The target is a DUF4248 domain-containing protein from Porphyromonas.

Target sequence: MSKTLKITSVNQMCSVKELATLYYVDVLPEVASRNLRRDIKEYPELYQSLVESGWSDRKRTFTPRQVELLRRFLGDPI

Starting minibinder, our first reference: NATEALFLRMAREYPAYAAVFRGQADIARREPRTFSGIFRSVRRDLYRAYRTIGDYDLYQRVLENFAARFREIRRAQQ

Folding the sequences together gives this model.
């Protein structure tokens, strides 16, 4: 919770790769990014909300709003 | 093993998700998995069950409670 919120509250944008490493701590960053991009599509409510807020598969960053959406469905990073 | 015990505890405390947690307990008894792999699997199973059960507040509480307890296991093993 606090790490993700602190990052988004300060910088407004969060790298997909950086955030993914907070969710997938025991794999390389490239693998973490791939996992996160794949996994969010298995959560239709989450993915629909992300797309409505401007997300697409080619984006490399999340807005603070998108990070909050991720937290609501995936929980805090571990 | 601590992971299996946690899953059985979660199944008792949250009957609506007992099938999810009992299934995860069986897997934990049979094969080793990474911390991130377990969490990824549990998130997906809980969300899929939530799609049928409903009650977003309960889903969120179950997810948050599991995450907090699972982090304690990870911390204790480090």
């Amino acid at each position: 919770m606090s790490k993700t919120l602190k990052i988004t509250s300060v910088n407004q944008m969060c790298s997909v790769k950086e955030l993914a490493t907070l969710y997938y701590v025991d794999v390389l960053p490239e693998v973490a990014s791939r996992n996160l991009r794949r996994d969010i599509k298995e959560y239709p409510e989450l993915y629909q909300s992300l797309v409505e807020s401007g997300w697409s598969d080619r984006k490399r960053t999340f807005t603070p709003r998108q990070v909050e959406l991720l937290r609501r469905f995936l929980g805090d990073p571990i | 093993n601590a992971t299996e015990a946690l899953f059985l505890r979660m199944a008792r405390e949250y009957p609506a998700y007992a099938a999810v947690f009992r299934g995860q307990a069986d897997i934990a008894r049979r094969e080793p998995r990474t911390f991130s792999g377990i969490f990824r699997s549990v998130r997906r199973d809980l969300y899929r069950a939530y799609r049928t059960i409903g009650d977003y507040d309960l889903y969120q509480r179950v997810l948050e409670n599991f995450a907090a307890r699972f982090r304690e296991i990870r911390r204790a093993q480090q």

Every structure and outcome here is a computed prediction, not an assay result.

## Round 1: Y47H

Q: How does Y47H alter the way the binder recognises the target?

A: Predicted recognition worsens sharply. Binder Tyr47, on helix 3, rests against target Tyr43, Pro44 and Phe73 and hydrogen-bonds to the Glu45 backbone. With histidine, no reliable complex emerges, perhaps because the smaller ring cannot span this site.

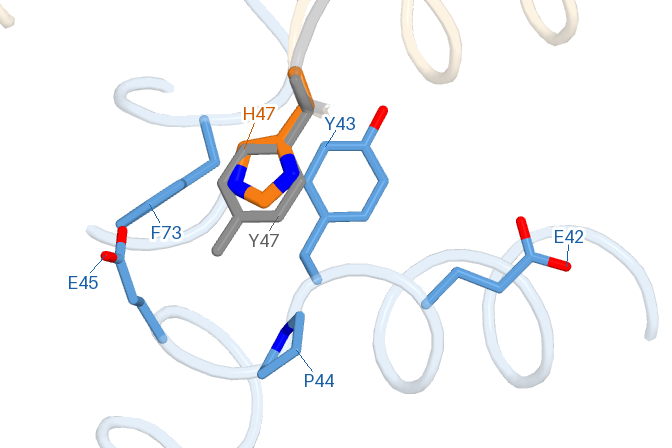
Y47H near target Tyr43, Pro44, Glu45 and Phe73, with the old side chain gray, the new one orange and target residues blue. These views use one predicted model apiece and draw its polar contacts as dashes; a bond that most other predictions lack is treated as absent in the text.

## Round 2: R71L

Q: True or false: R71L would outperform the reference in binding the target.

A: False, it is predicted to underperform. Binder Arg71, on helix 4, hydrogen-bonds to the backbone of target Asp76 and Pro77. Leucine preserves the contact with target Ile78 but cannot make those bonds, which probably explains the loss.

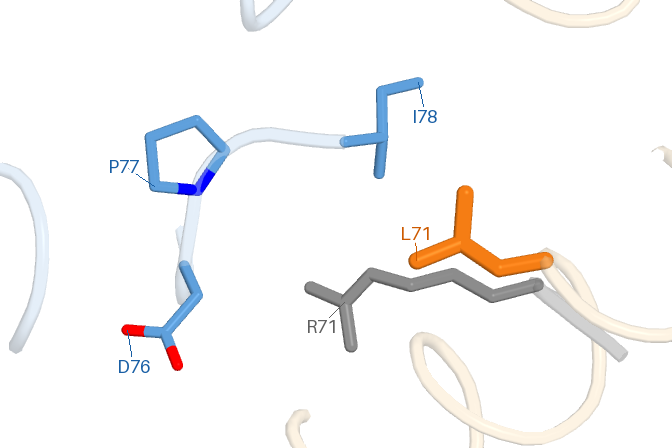
R71L beside target Asp76, Pro77 and Ile78.

## Round 3: R51D

Q: How would R51D change the binder's engagement with the target?

A: It weakens modelled engagement. Binder Arg51, on helix 3, only grazes target Glu45, and aspartate makes no lasting contact. The new negative charge may repel Glu45, which loses its hydrogen bond to binder Tyr50.

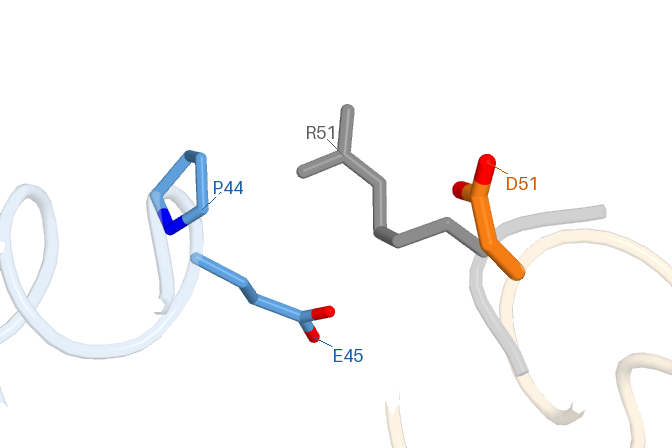
R51D near target Pro44 and Glu45.

## Round 4: R40S

Q: Might R40S make this a weaker binder?

A: Yes, a weaker one is predicted. Binder Arg40, on helix 3, lies against target Tyr24 and forms a salt bridge with Asp39. Serine offers only a hydrogen bond to Asp39. Arginine's reach and charge seem worth having, even with target Arg38 nearby.

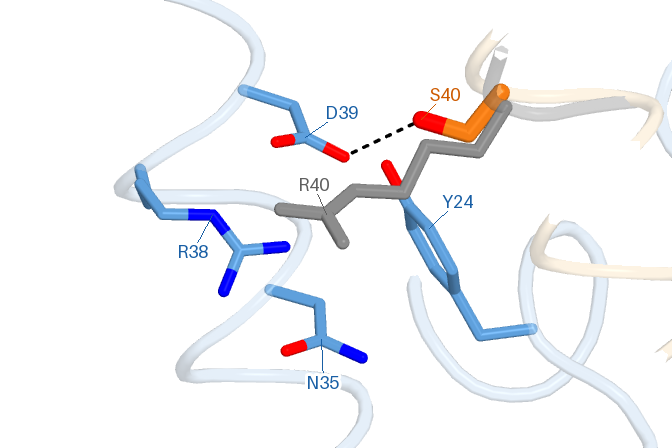
R40S with target Tyr24, Arg38 and Asp39.

## Round 5: R43F

Q: Does R43F lose or gain affinity relative to the reference?

A: It loses much of its predicted affinity. Binder Arg43, on helix 3, touches target Tyr23 and Leu74 and hydrogen-bonds to the Leu74 backbone. A rigid phenyl ring cannot supply that bond, which may be why the variant finds no convincing placement.

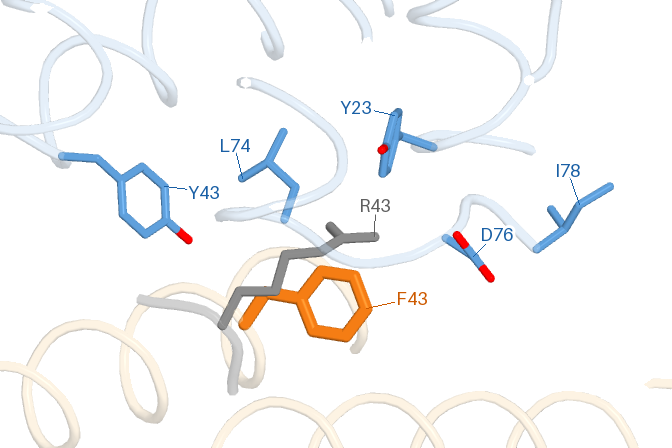
R43F near target Tyr23 and Leu74.

## Round 6: R43K and L63I

Q: Is R43K with L63I better, worse or the same for binding?

A: Far worse, by prediction, with no dependable bound structure. Lysine shortens the binder side chain that reaches the target Leu74 backbone. Isoleucine reshapes binder Leu63, on helix 4, where it meets target Leu74 and Gly75. Both mutations look conservative, and we cannot separate their effects.

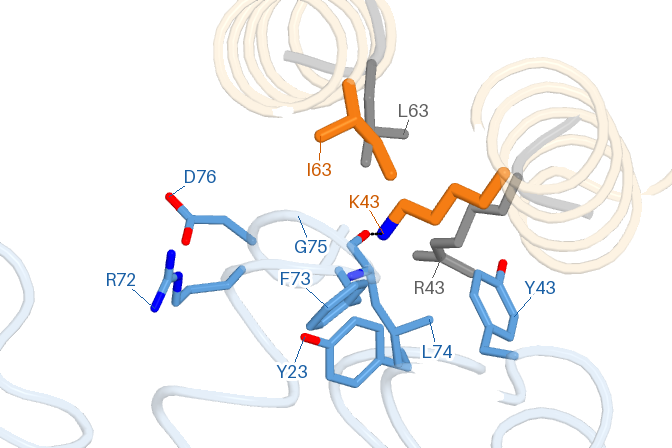
R43K and L63I around target Tyr23, Leu74 and Gly75.

## Round 7: E64F

Q: What does E64F do to recognition of the target?

A: Predicted recognition improves, and this variant becomes the reference. Binder Glu64, on helix 4, has no stable partner, whereas phenylalanine settles against target Arg71, Gly75 and Asp76. The gain could reflect added packing or the removal of a negative charge near Asp76.

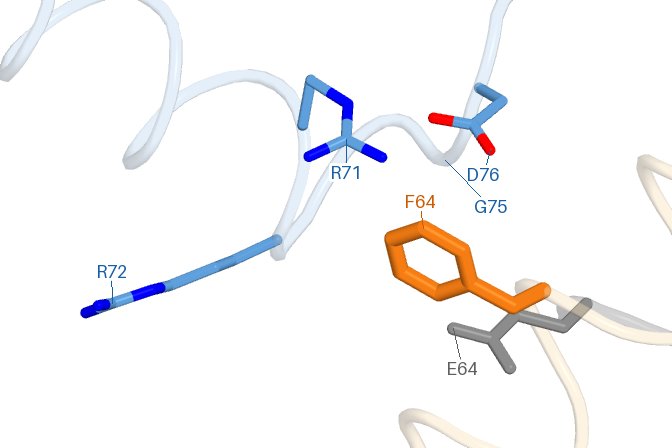
E64F beside target Arg71, Gly75 and Asp76.

## Round 8: Y47F

Q: True or false: Y47F would outperform the reference.

A: False, it is predicted to fall far short. The ring still contacts target Tyr43, Glu45 and Phe73, but the Pro44 contact and the bond to the Glu45 backbone disappear. Binder Tyr50 also loses its bond to Glu45. The hydroxyl of binder Tyr47 appears to anchor this region.

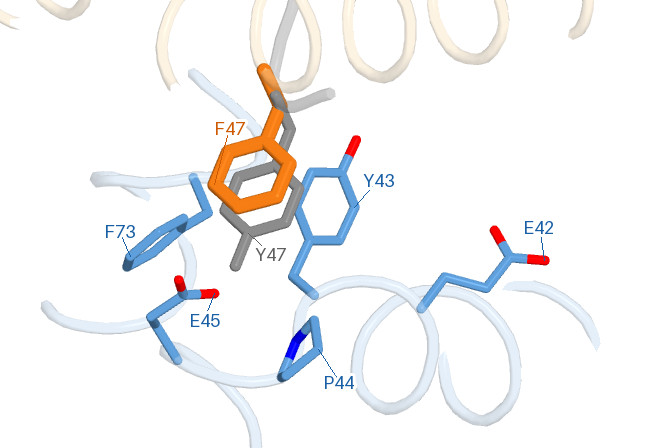
Y47F with target Tyr43, Pro44, Glu45 and Phe73.

## Round 9: Q60V

Q: How would Q60V change engagement?

A: It greatly weakens computed engagement. In the reference, binder Gln60 on helix 4 leans on target Arg72 and hydrogen-bonds to its backbone. Valine gives no trustworthy complex, plausibly because it is short, nonpolar and less suited to a helix.

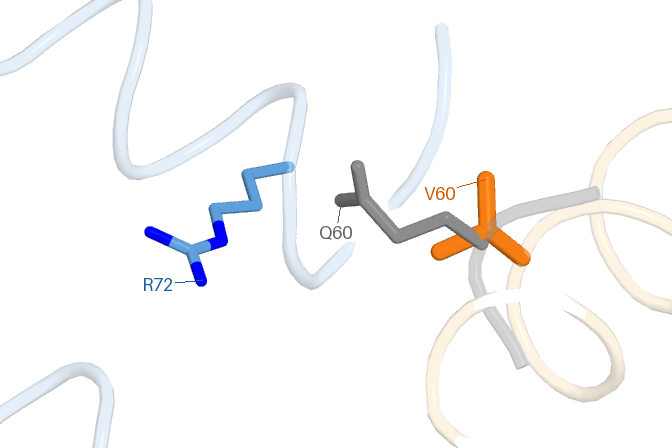
Q60V next to target Arg72.

## Round 10: S36Y

Q: Would you expect S36Y to make a weaker binder?

A: Yes, far weaker in the prediction. Binder Ser36, on helix 3, tucks against a target loop, touching Tyr24 and hydrogen-bonding to Asp26 and the Val25 backbone. Tyrosine is probably too bulky here, and the binder can no longer be placed with confidence.

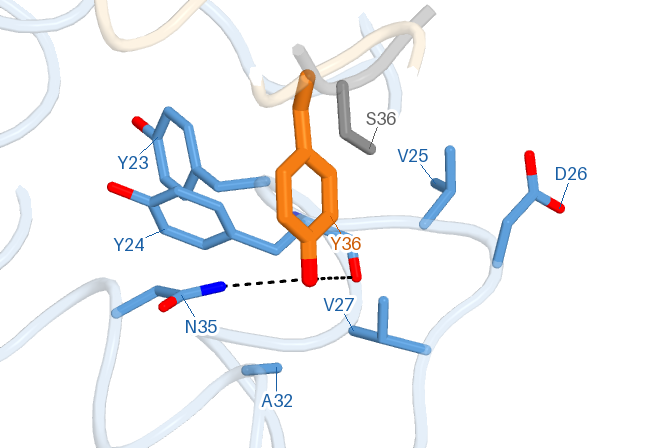
S36Y at target Tyr24, Val25 and Asp26.

## Round 11: R44L and Y56F

Q: Does combining R44L and Y56F lose or gain affinity?

A: It gains predicted affinity, and both join E64F in the reference. Binder Leu44, on helix 3, trades a salt bridge with target Glu42 for packing against Glu42 and Tyr43, keeping its backbone hydrogen bond. Binder Phe56, on helix 4, retains target Phe73 and adds Arg72. Broader nonpolar contact may help, but neither mutation can be credited alone.

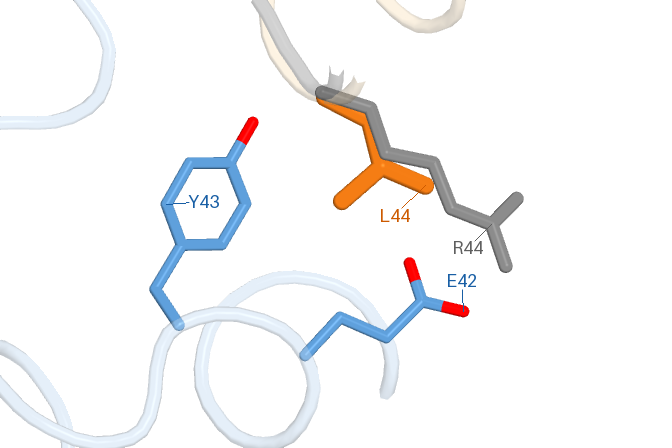
R44L beside target Glu42 and Tyr43.

## Round 12: Y47L and L63W

Q: Is Y47L with L63W better, worse or the same as the reference?

A: Much worse in predicted binding, with no credible docking. Leucine removes the binder's ring and hydroxyl near target Tyr43 and Glu45, while tryptophan may crowd target Phe73, Leu74 and Gly75. Either could be responsible.

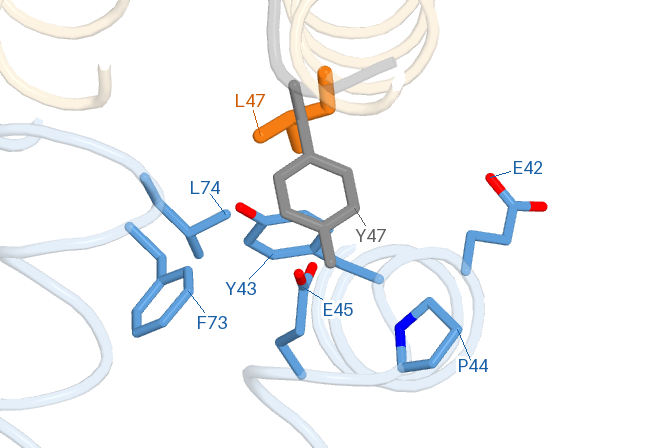
Y47L near target Tyr43, Pro44, Glu45 and Phe73.

## Round 13: R43K and Q60K

Q: How do R43K and Q60K together alter recognition?

A: Modelled recognition worsens greatly. In this reference, binder Arg43 hydrogen-bonds to target Tyr24 and pairs with Asp39, whereas lysine bonds only to the Leu74 backbone. Binder Lys60 merely brushes target Arg72, losing glutamine's hydrogen bond and bringing like charges together. Both changes may contribute.

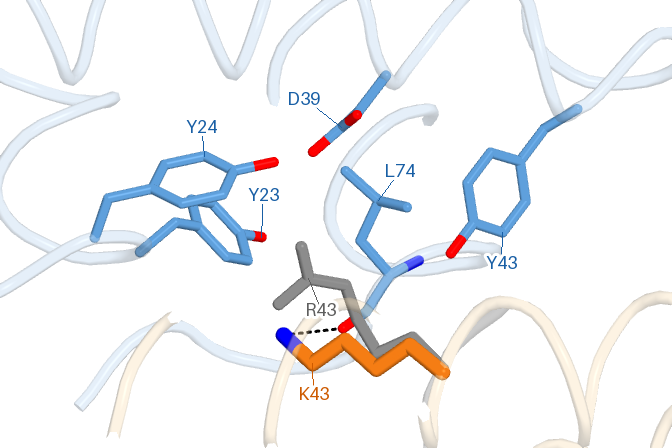
R43K among target Tyr24, Asp39 and Leu74.

## Round 14: L63A

Q: True or false: L63A would bind better than the reference.

A: False, it is expected to bind far worse. Binder Leu63 covers target Phe73, Leu74 and Gly75, while alanine holds no persistent contact. Leucine's hydrophobic bulk seems necessary to fill this space.

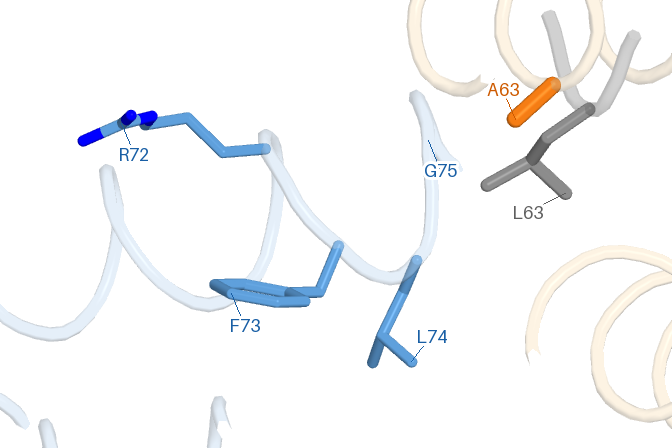
L63A facing target Phe73, Leu74 and Gly75.

## Round 15: F39A

Q: How would F39A change engagement with the target?

A: It strengthens predicted engagement and is carried into the reference. Binder Phe39, on helix 3, contacts target Tyr23 and Ile78; alanine keeps only Ile78. Binder Arg43 now meets target Tyr23, and binder Ser36 gains a bond to the target Asp26 backbone. Removing the ring may let its neighbours sit better, although they also lose some contacts.

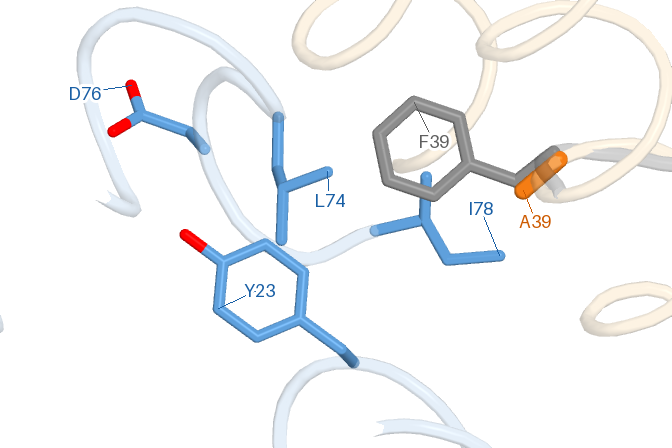
F39A near target Tyr23 and Ile78.

## Round 16: F64N

Q: Could you tell me whether F64N makes a weaker binder?

A: Not weaker, just about equivalent in the prediction, so the reference keeps Phe64. Asparagine replaces packing against target Arg71, Gly75 and Asp76 with a hydrogen bond to the Asp76 backbone. Since both neutral residues serve, the earlier gain may owe something to removing glutamate's charge.

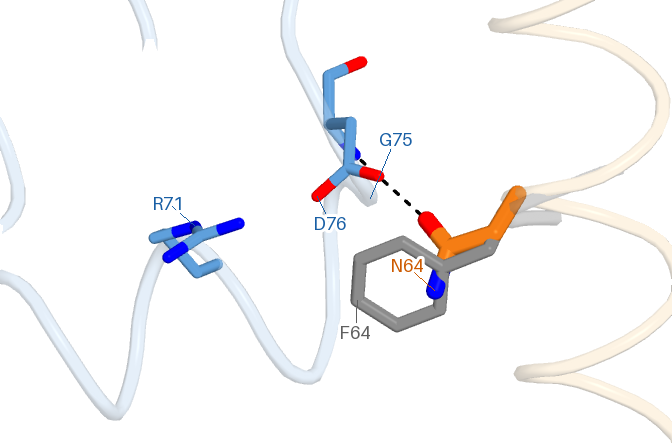
F64N beside target Arg71, Gly75 and Asp76.

## Round 17: R43K and R48N

Q: Does R43K with R48N lose or gain affinity?

A: Neither gain nor loss is predicted, and the reference stands. Binder Lys43 touches target Leu74 and bonds to the backbone of Leu74 and Asp76. Binder Asn48, on helix 3, gives up a salt bridge with target Glu42. Lysine is thus tolerated here, which casts suspicion on L63I and Q60K in the earlier pairs, though the backgrounds differ.

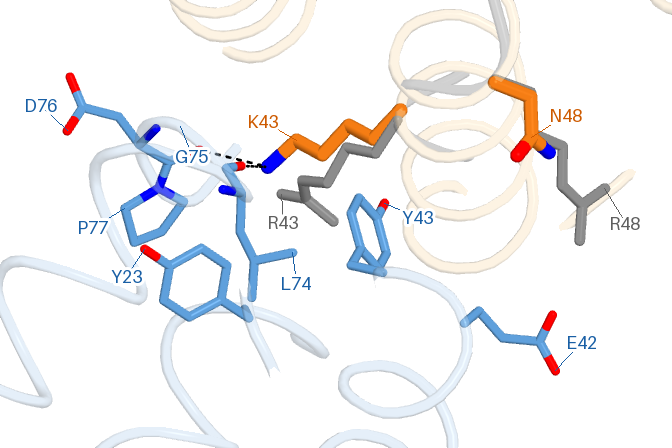
R43K and R48N with target Glu42, Leu74 and Asp76.

## What this target wants

The best design carries F39A, R44L, Y56F and E64F. It is predicted to bind far better than the start, with a confidently modelled interface.

Its sequence: NATEALFLRMAREYPAYAAVFRGQADIARREPRTFSGIARSVRLDLYRAYRTIGDFDLYQRVLFNFAARFREIRRAQQ

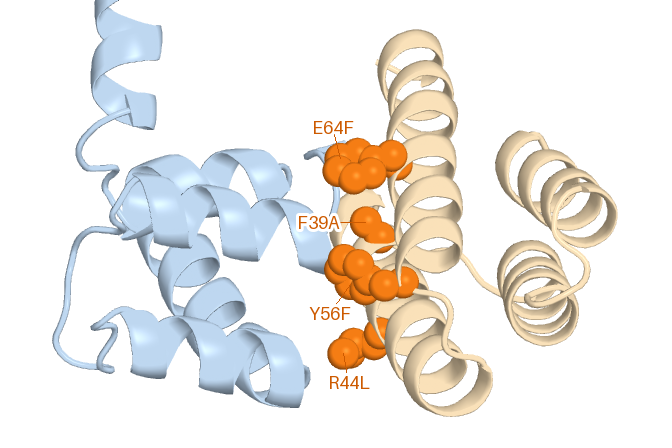
The final complex, with the target pale blue, the binder pale orange and side chains that differ from the start as orange spheres.

On binder helix 3, the predictions favor small, polar Ser36 against the target's Asp26 loop, Arg40 by target Asp39, and a long, positive hydrogen-bond donor at 43. Binder Tyr47 appears to need both ring and hydroxyl. On helix 4, they favor Gln60 and Arg71 for bonding to the target backbone, Leu63 for hydrophobic fit, and a neutral phenylalanine or asparagine at 64. Alanine is preferred to phenylalanine at binder position 39, and Leu44 and Phe56 are favored as a pair.

The predictions argue against bulk at binder position 36, shrinking Leu63, acidic residues at 51 or 64, and nonpolar replacements for the hydrogen-bonding side chains at 43, 47, 60 and 71.